# Designing a minibinder against a UspA family protein

The target is a UspA family nucleotide-binding protein from Nitrososphaerota: MFSKILVGIDGSEYSRNAVNYALDLAVKYGSELFLLAIVPSKVHHGDSSGVFGMVAPSYFNEYKKEAEKWFEEIISHINKENTIDSSTRVKSEVITTPFSTPASILNYAEERDVDLIVIGTRGNSGLKKMLLGSVAADVVTYSYCPVLVVK

The starting design is a helical minibinder of 85 residues: NLFEEILEILEELKKIVKKSKSEDIIKRGENYVAIIKKDLKELFEEVKKNPDVDKEYVEKHLEKRKKHVKKTLENYTKKVEEENQ

The predicted pose of the binder on its target:
Amino acid sequence: MFSKILVGIDGSEYSRNAVNYALDLAVKYGSELFLLAIVPSKVHHGDSSGVFGMVAPSYFNEYKKEAEKWFEEIISHINKENTIDSSTRVKSEVITTPFSTPASILNYAEERDVDLIVIGTRGNSGLKKMLLGSVAADVVTYSYCPVLVVK
Amino acid sequence: NLFEEILEILEELKKIVKKSKSEDIIKRGENYVAIIKKDLKELFEEVKKNPDVDKEYVEKHLEKRKKHVKKTLENYTKKVEEENQ
């Protein structure tokens, strides 16, 4: 049970808490751990008209650097704790896509036959006191496997 | 166009999973079709609404999505065929 655990990461406190829970489960179950960051392809136009065009390539590079830094911090923590062999059991990926974050998470999970998805209750917004963010709600709704939503 | 091609593959996937005797396989496949369809419709509306969108970027990712959906169809087809052996 829980041989392949996927964690959605966006740099928020919610996603950092999610990583801590997923790591604990991976230690206990001997799981492979997949760390996934989705780079949003939309740029909010300042006047609420929604997205036009795709994000500039420099934005993708900056976000990718930031996500790789998050992954390095997580892997450093794992190595310091000496709990699992990160070189063989931890995979990390940054995906840039015009598709939605929940669909991208679920597609990634399907491709790898993930059997547990771990996500925070909210993403980068952090400012709204909502019970469940839209990404988490969609992942819970459409997931084929258990979802652990971490507050 | 690529949107229509992916939708056709998703319809075929939906037909294949409904042949399964496993409710888990049916539910898993139908959920996959549902979220990918929803996502595709949302992207189609974004592209239609915003003529300045980078069409080459969108087409590149639609091709990637098509490959993934085709592979998923193949995987489910095998799972359902194996039930009948």

The binder meets the target with its second and third helices. At one end of the site, the target's loops offer nonpolar surface at F52, M54, P98 and F99. A target helix runs alongside, carrying A103, L106, N107 and the acidic E110 and E111. The site also includes two more target acids, D113 and D138, and the aromatic rings of Y142 and Y144.

All structures and outcomes here come from prediction, so real binding may differ. Each variant is built on the current lead, the best design so far, and compared with it. Residues belong to the binder unless identified as the target's.

Variant 1. R28W with Y57D ranks far lower than the starting design. R28, on helix 2, forms salt bridges with the target's E110 and D113 and rests against its Y144, while Y57, on helix 3, covers the target's M54 and P98. The substitutions remove a positive charge from an acidic patch and put a negative one beside nonpolar surface. The complex can no longer be modelled reliably, and either change could be responsible.

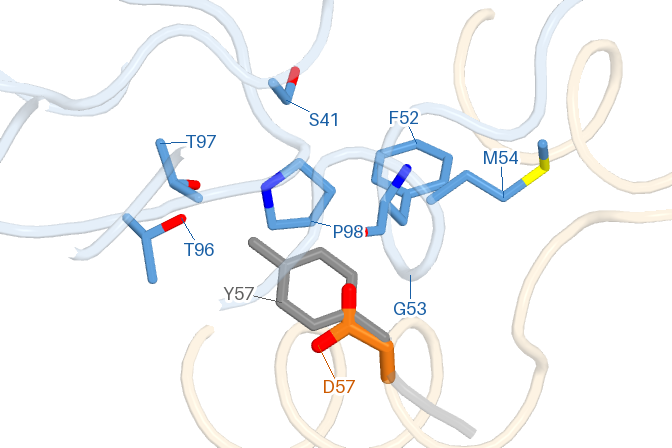
Y57D near the target's M54 and P98, with the old side chain in gray, the new one in orange and target residues in blue. In every panel, a dashed line is a polar contact in that particular model; a bond that most other predictions lack is treated as absent in the text.

Variant 2. R28K with D39N is predicted to bind worse. Lysine keeps the salt bridge to the target's D113, but loses the one to E110. On the same helix, D39 hydrogen-bonds to the target's S100, including its backbone, whereas asparagine only lies against it, and the binder shifts. Both substitutions look conservative, yet each gives up a polar interaction.

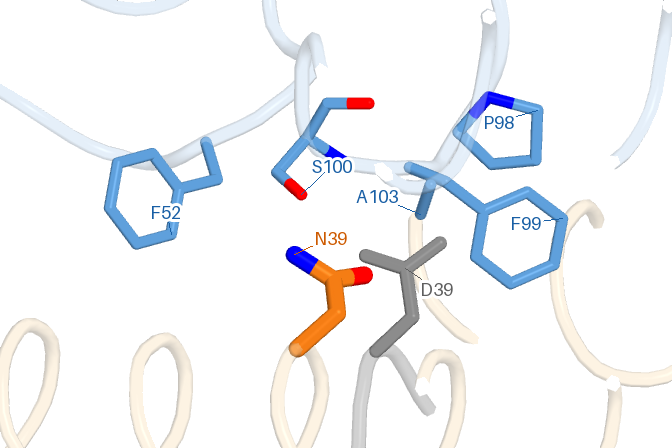
D39N beside the target's F99, S100 and A103.

Variant 3. Pairing R28Y with N31L is expected to hurt. Tyrosine still touches the target's Y144 but cannot form either of arginine's salt bridges. Leucine, a turn further along helix 2, sits against the target's Y142 as asparagine did. Nearby, Y32, A34 and I35 each lose a contact. The missing charge is a plausible cause, though N31L may contribute.

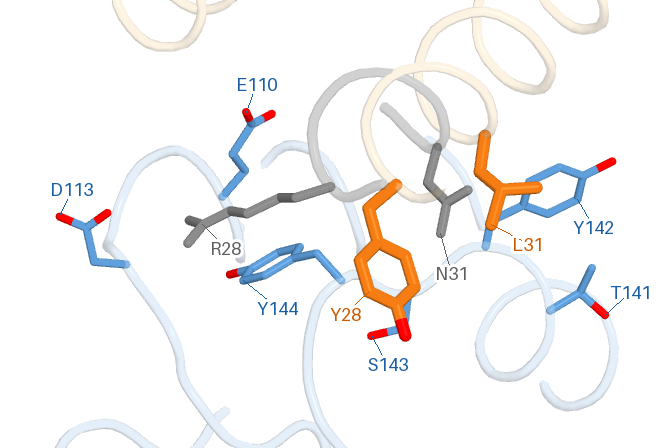
R28Y and N31L with the target's E110, D113, Y142 and Y144.

Variant 4. R28L alone is predicted to be strongly deleterious, leaving no dependable placement of the binder. Leucine is shorter than arginine and has nothing to offer the target's E110 and D113. With no second substitution involved, this suggests that R28 anchors the interface.

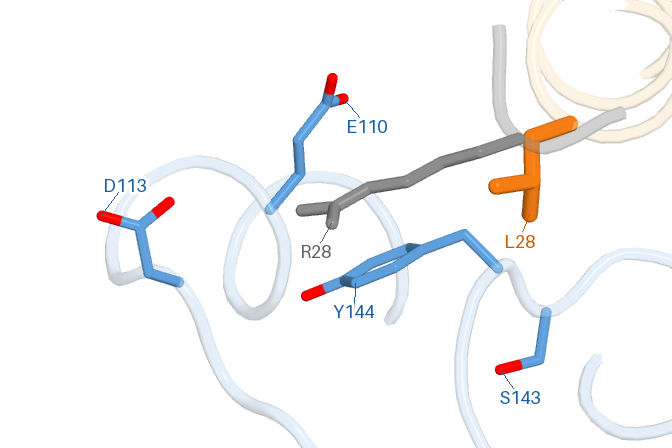
R28L near the target's E110, D113 and Y144.

Variant 5. K38Y with R65L ranks lower. K38, on helix 2, pairs with the target's D138 and lies along its Y142, while tyrosine finds no lasting contact. On helix 3, leucine retains R65's contact with the target's F99. The binder shifts, and I35, D39 and L43 lose some packing. The broken salt bridge is the most visible cost, but the two effects cannot be separated.

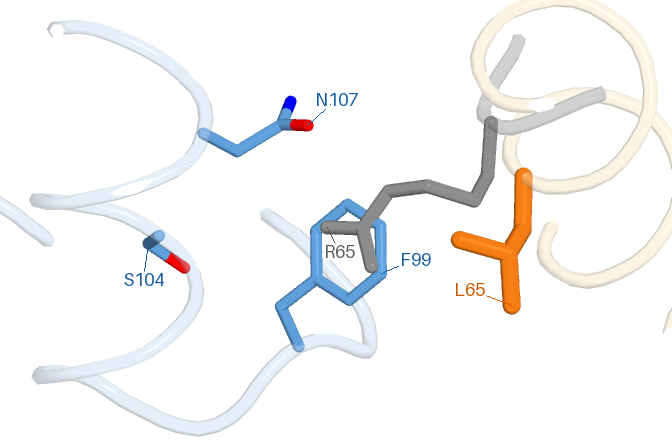
R65L with the target's F99, S104 and N107.

Variant 6. Y57H is predicted to weaken binding. Histidine leaves the target's M54 and P98 for its S41 and G53, making a hydrogen bond to the serine. E46 and V53 also pick up the target's F52. These gains apparently fail to make up for losing a larger ring that covered nonpolar surface.

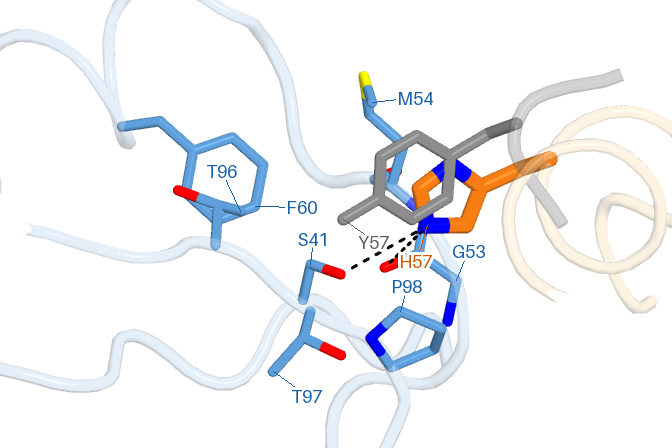
Y57H among the target's S41, G53, M54 and P98.

Variant 7. R28L together with Y57V ranks far lower, and the prediction settles on no trustworthy arrangement. Valine offers less surface than tyrosine to the target's M54 and P98. However, R28L does comparable damage alone, so little can be learned about position 57.

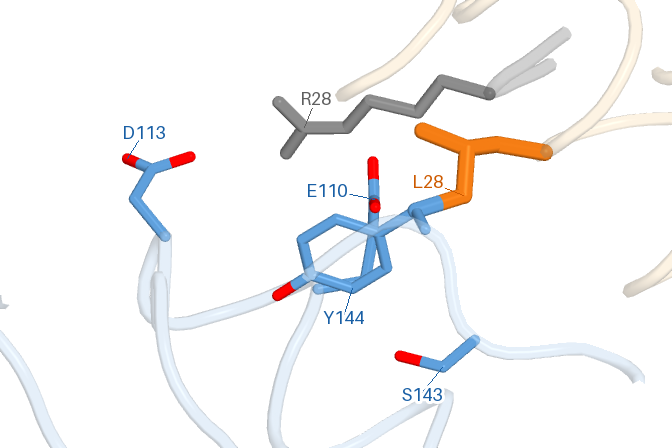
R28L beside the target's E110, D113 and Y144.

Variant 8. Y32S is expected to hurt. This helix 2 tyrosine hydrogen-bonds to the target's N107 and leans on both N107 and E110, whereas serine only grazes E110. R28 also loses its salt bridge to that glutamate, and I35 leaves the target's L106. The ring probably helps seat its neighbours in this pose.

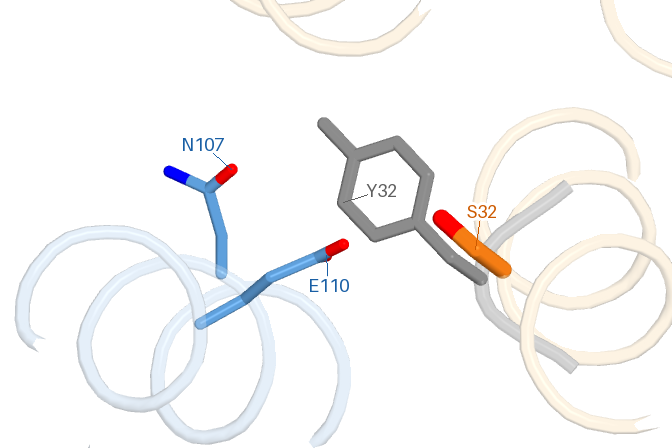
Y32S opposite the target's N107 and E110.

Variant 9. H68F is predicted to be beneficial. The helix 3 histidine hydrogen-bonds to the target's N107 and E111. Phenylalanine gives up those bonds and lies across N107, E110 and E111. Even polar side chains have carbon stems that a ring can cover, and that packing may be worth more than hydrogen bonds for which water competes. This variant becomes the current lead.

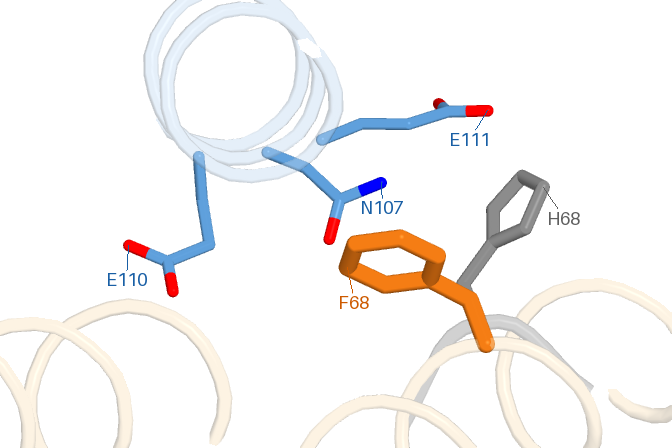
H68F against the target's N107, E110 and E111.

Variant 10. K38M ranks below the new lead. Methionine resembles lysine in shape and preserves the contact with the target's Y142, but it cannot form the salt bridge to D138. Y57 and H61 gain contacts elsewhere without offsetting the change. Together with variant 5, this points to a preference for positive charge at position 38.

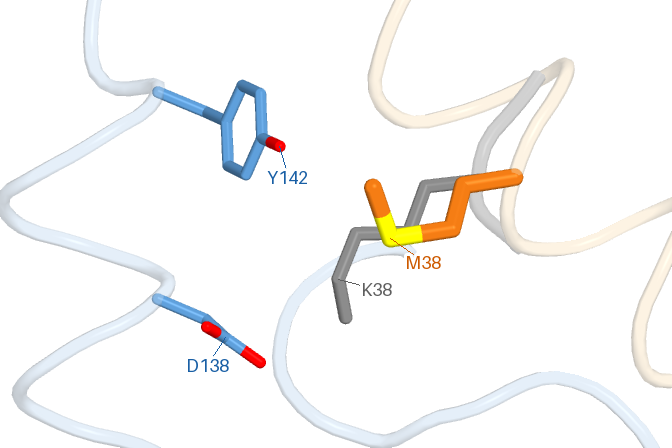
K38M with the target's D138 and Y142.

Variant 11. With L43S, the design is predicted to bind worse. Leucine reaches from helix 2 to the target's P98 and F99, while serine touches only F99. Although V47 and H61 make new contacts, a small polar side chain seems a poor match for this hydrophobic spot.

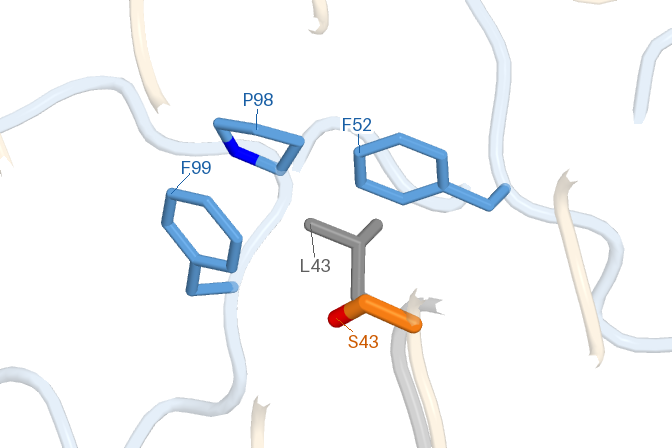
L43S near the target's F52, P98 and F99.

Variant 12. L43I also ranks lower. Isoleucine keeps the target's P98 and F99 and adds its F52, so the local contacts do not explain the result. Further away, some contacts form, while I35, K38 and D39 lose their packing against the target's L106, Y142 and A103, respectively. Branching close to the backbone may alter how helix 2 sits.

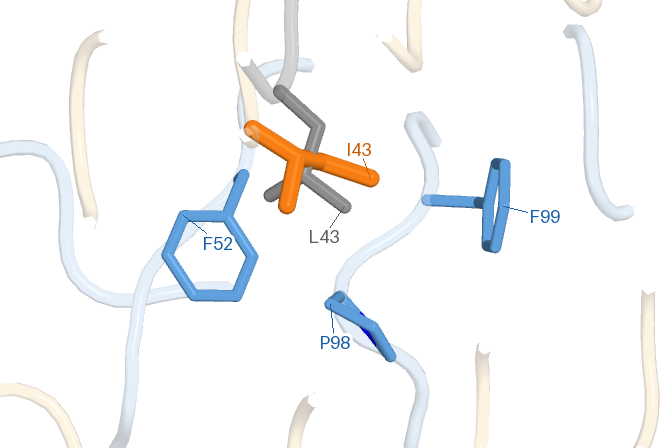
L43I with the target's F52, P98 and F99.

Variant 13. R65Q is predicted to be deleterious. Glutamine keeps the contact with the target's F99 and adds a hydrogen bond to its N107, so the contacts give no clear reason. Arginine's length, or its charge beside an aromatic ring, may matter, which would also fit the leucine in variant 5.

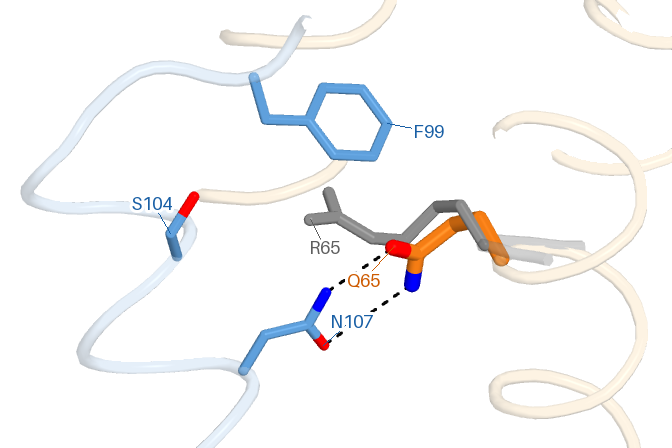
R65Q beside the target's F99, S104 and N107.

Variant 14. N31I is expected to hurt a great deal. In the current lead, N31 rests on the target's Y142 and hydrogen-bonds to the backbone of its S143. Isoleucine keeps the packing but cannot make that bond, and A34, I35 and L62 each lose a contact. As with the leucine in variant 3, a hydrocarbon side chain appears ill suited to a spot beside exposed backbone.

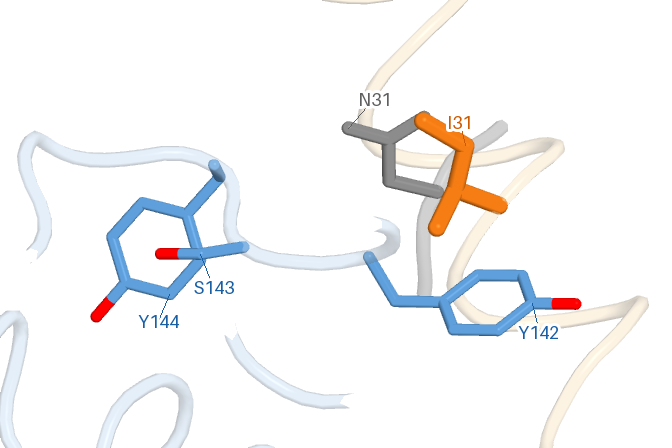
N31I next to the target's Y142, S143 and Y144.

Variant 15. K14R with K64F ranks higher. Position 14, on helix 1, makes no persistent target contact with either side chain. K64, on helix 3, has none either, but phenylalanine reaches the target's P98, and aromatic rings pack well on proline. The binder shifts: K27 meets the target's Y144, R28 settles against its E110, and N31 bonds to the backbone of its Y142, while Y32 and I35 give up contacts. K64F is the likelier contributor, though it is not tested alone. Both substitutions enter the current lead.

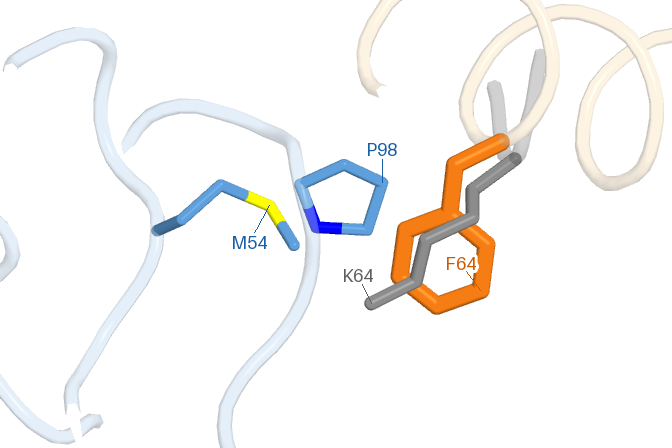
K64F near the target's M54 and P98, with the old binder laid onto the new pose.

Variant 16. K27W with H61F is predicted to bind worse. Both original residues hydrogen-bond to the target's backbone, K27 from helix 2 at Y144 and H61 from helix 3 at F52. The replacements still pack, tryptophan on the target's Y144 and phenylalanine on its F52, G53 and P98, but both bonds disappear. So do N31's backbone bonds. These losses may explain the result, although neither substitution can be singled out.

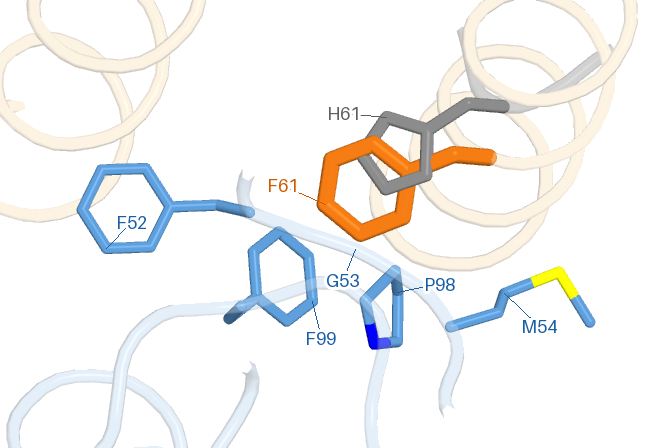
H61F among the target's F52, G53, M54 and P98.

Variant 17. E12K with T72K is expected to help. Position 12, on helix 1, has no stable target contact before or after. T72, on helix 3, has none in the current lead, but the longer lysine forms salt bridges with the target's E110 and E111 and a hydrogen bond to its N107. H61 also gains a bond to the target's P98 backbone, while Y32, E46 and V58 lose packing. The new charge pairing is a likely explanation, though E12K could contribute through overall charge. Both substitutions are kept.

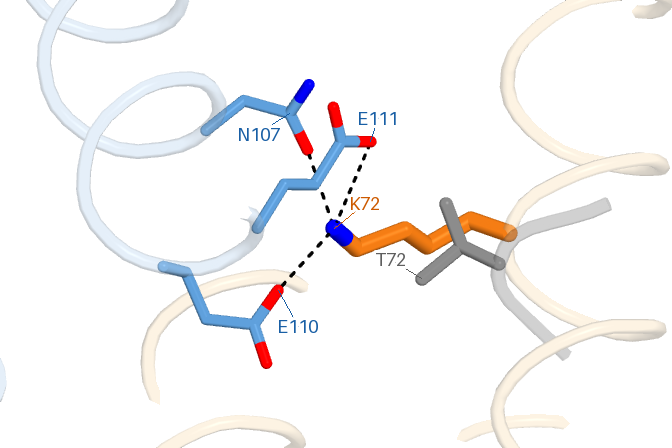
T72K beside the target's N107, E110 and E111.

The best design overall is variant 17, which carries E12K, K14R, K64F, H68F and T72K. It ranks far higher than the start, and its interface is predicted with confidence.

Its sequence is: NLFEEILEILEKLRKIVKKSKSEDIIKRGENYVAIIKKDLKELFEEVKKNPDVDKEYVEKHLEFRKKFVKKKLENYTKKVEEENQ

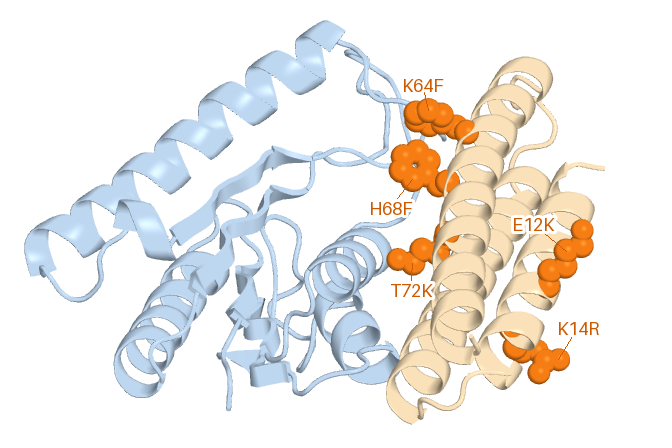
The final complex, with the target in pale blue, the binder in pale orange and side chains that differ from the start as orange spheres.

For this target, the predictions favor long, positively charged side chains facing the acidic residues. R28 pairs with the target's E110 and D113, K38 with its D138, and K72 with its E110 and E111, with K79 also reaching E110. Polar side chains are favored where the target's backbone is available: K27 and N31 at its Y142 to Y144 stretch, D39 at its S100, and H61 and R65 at its P98.

Around the target's loops, the predictions favor bulky nonpolar and aromatic side chains. F64 covers the target's P98, and F68, which first lay on the target helix, ends up on P98 and F99. L43 and Y57 finish against the target's F52 and V51, while A34 and I35 rest on its Y142.

The changes to avoid, by these predictions, are removing the charge at 28 or 38, making 31 hydrophobic, and shrinking 43, 57 or 65. Shrinking 32 is also unfavorable in the starting pose. Aromatic substitutions fare best at 64 and 68, and poorly in the variants where they displace a salt bridge or a hydrogen bond to the target's backbone.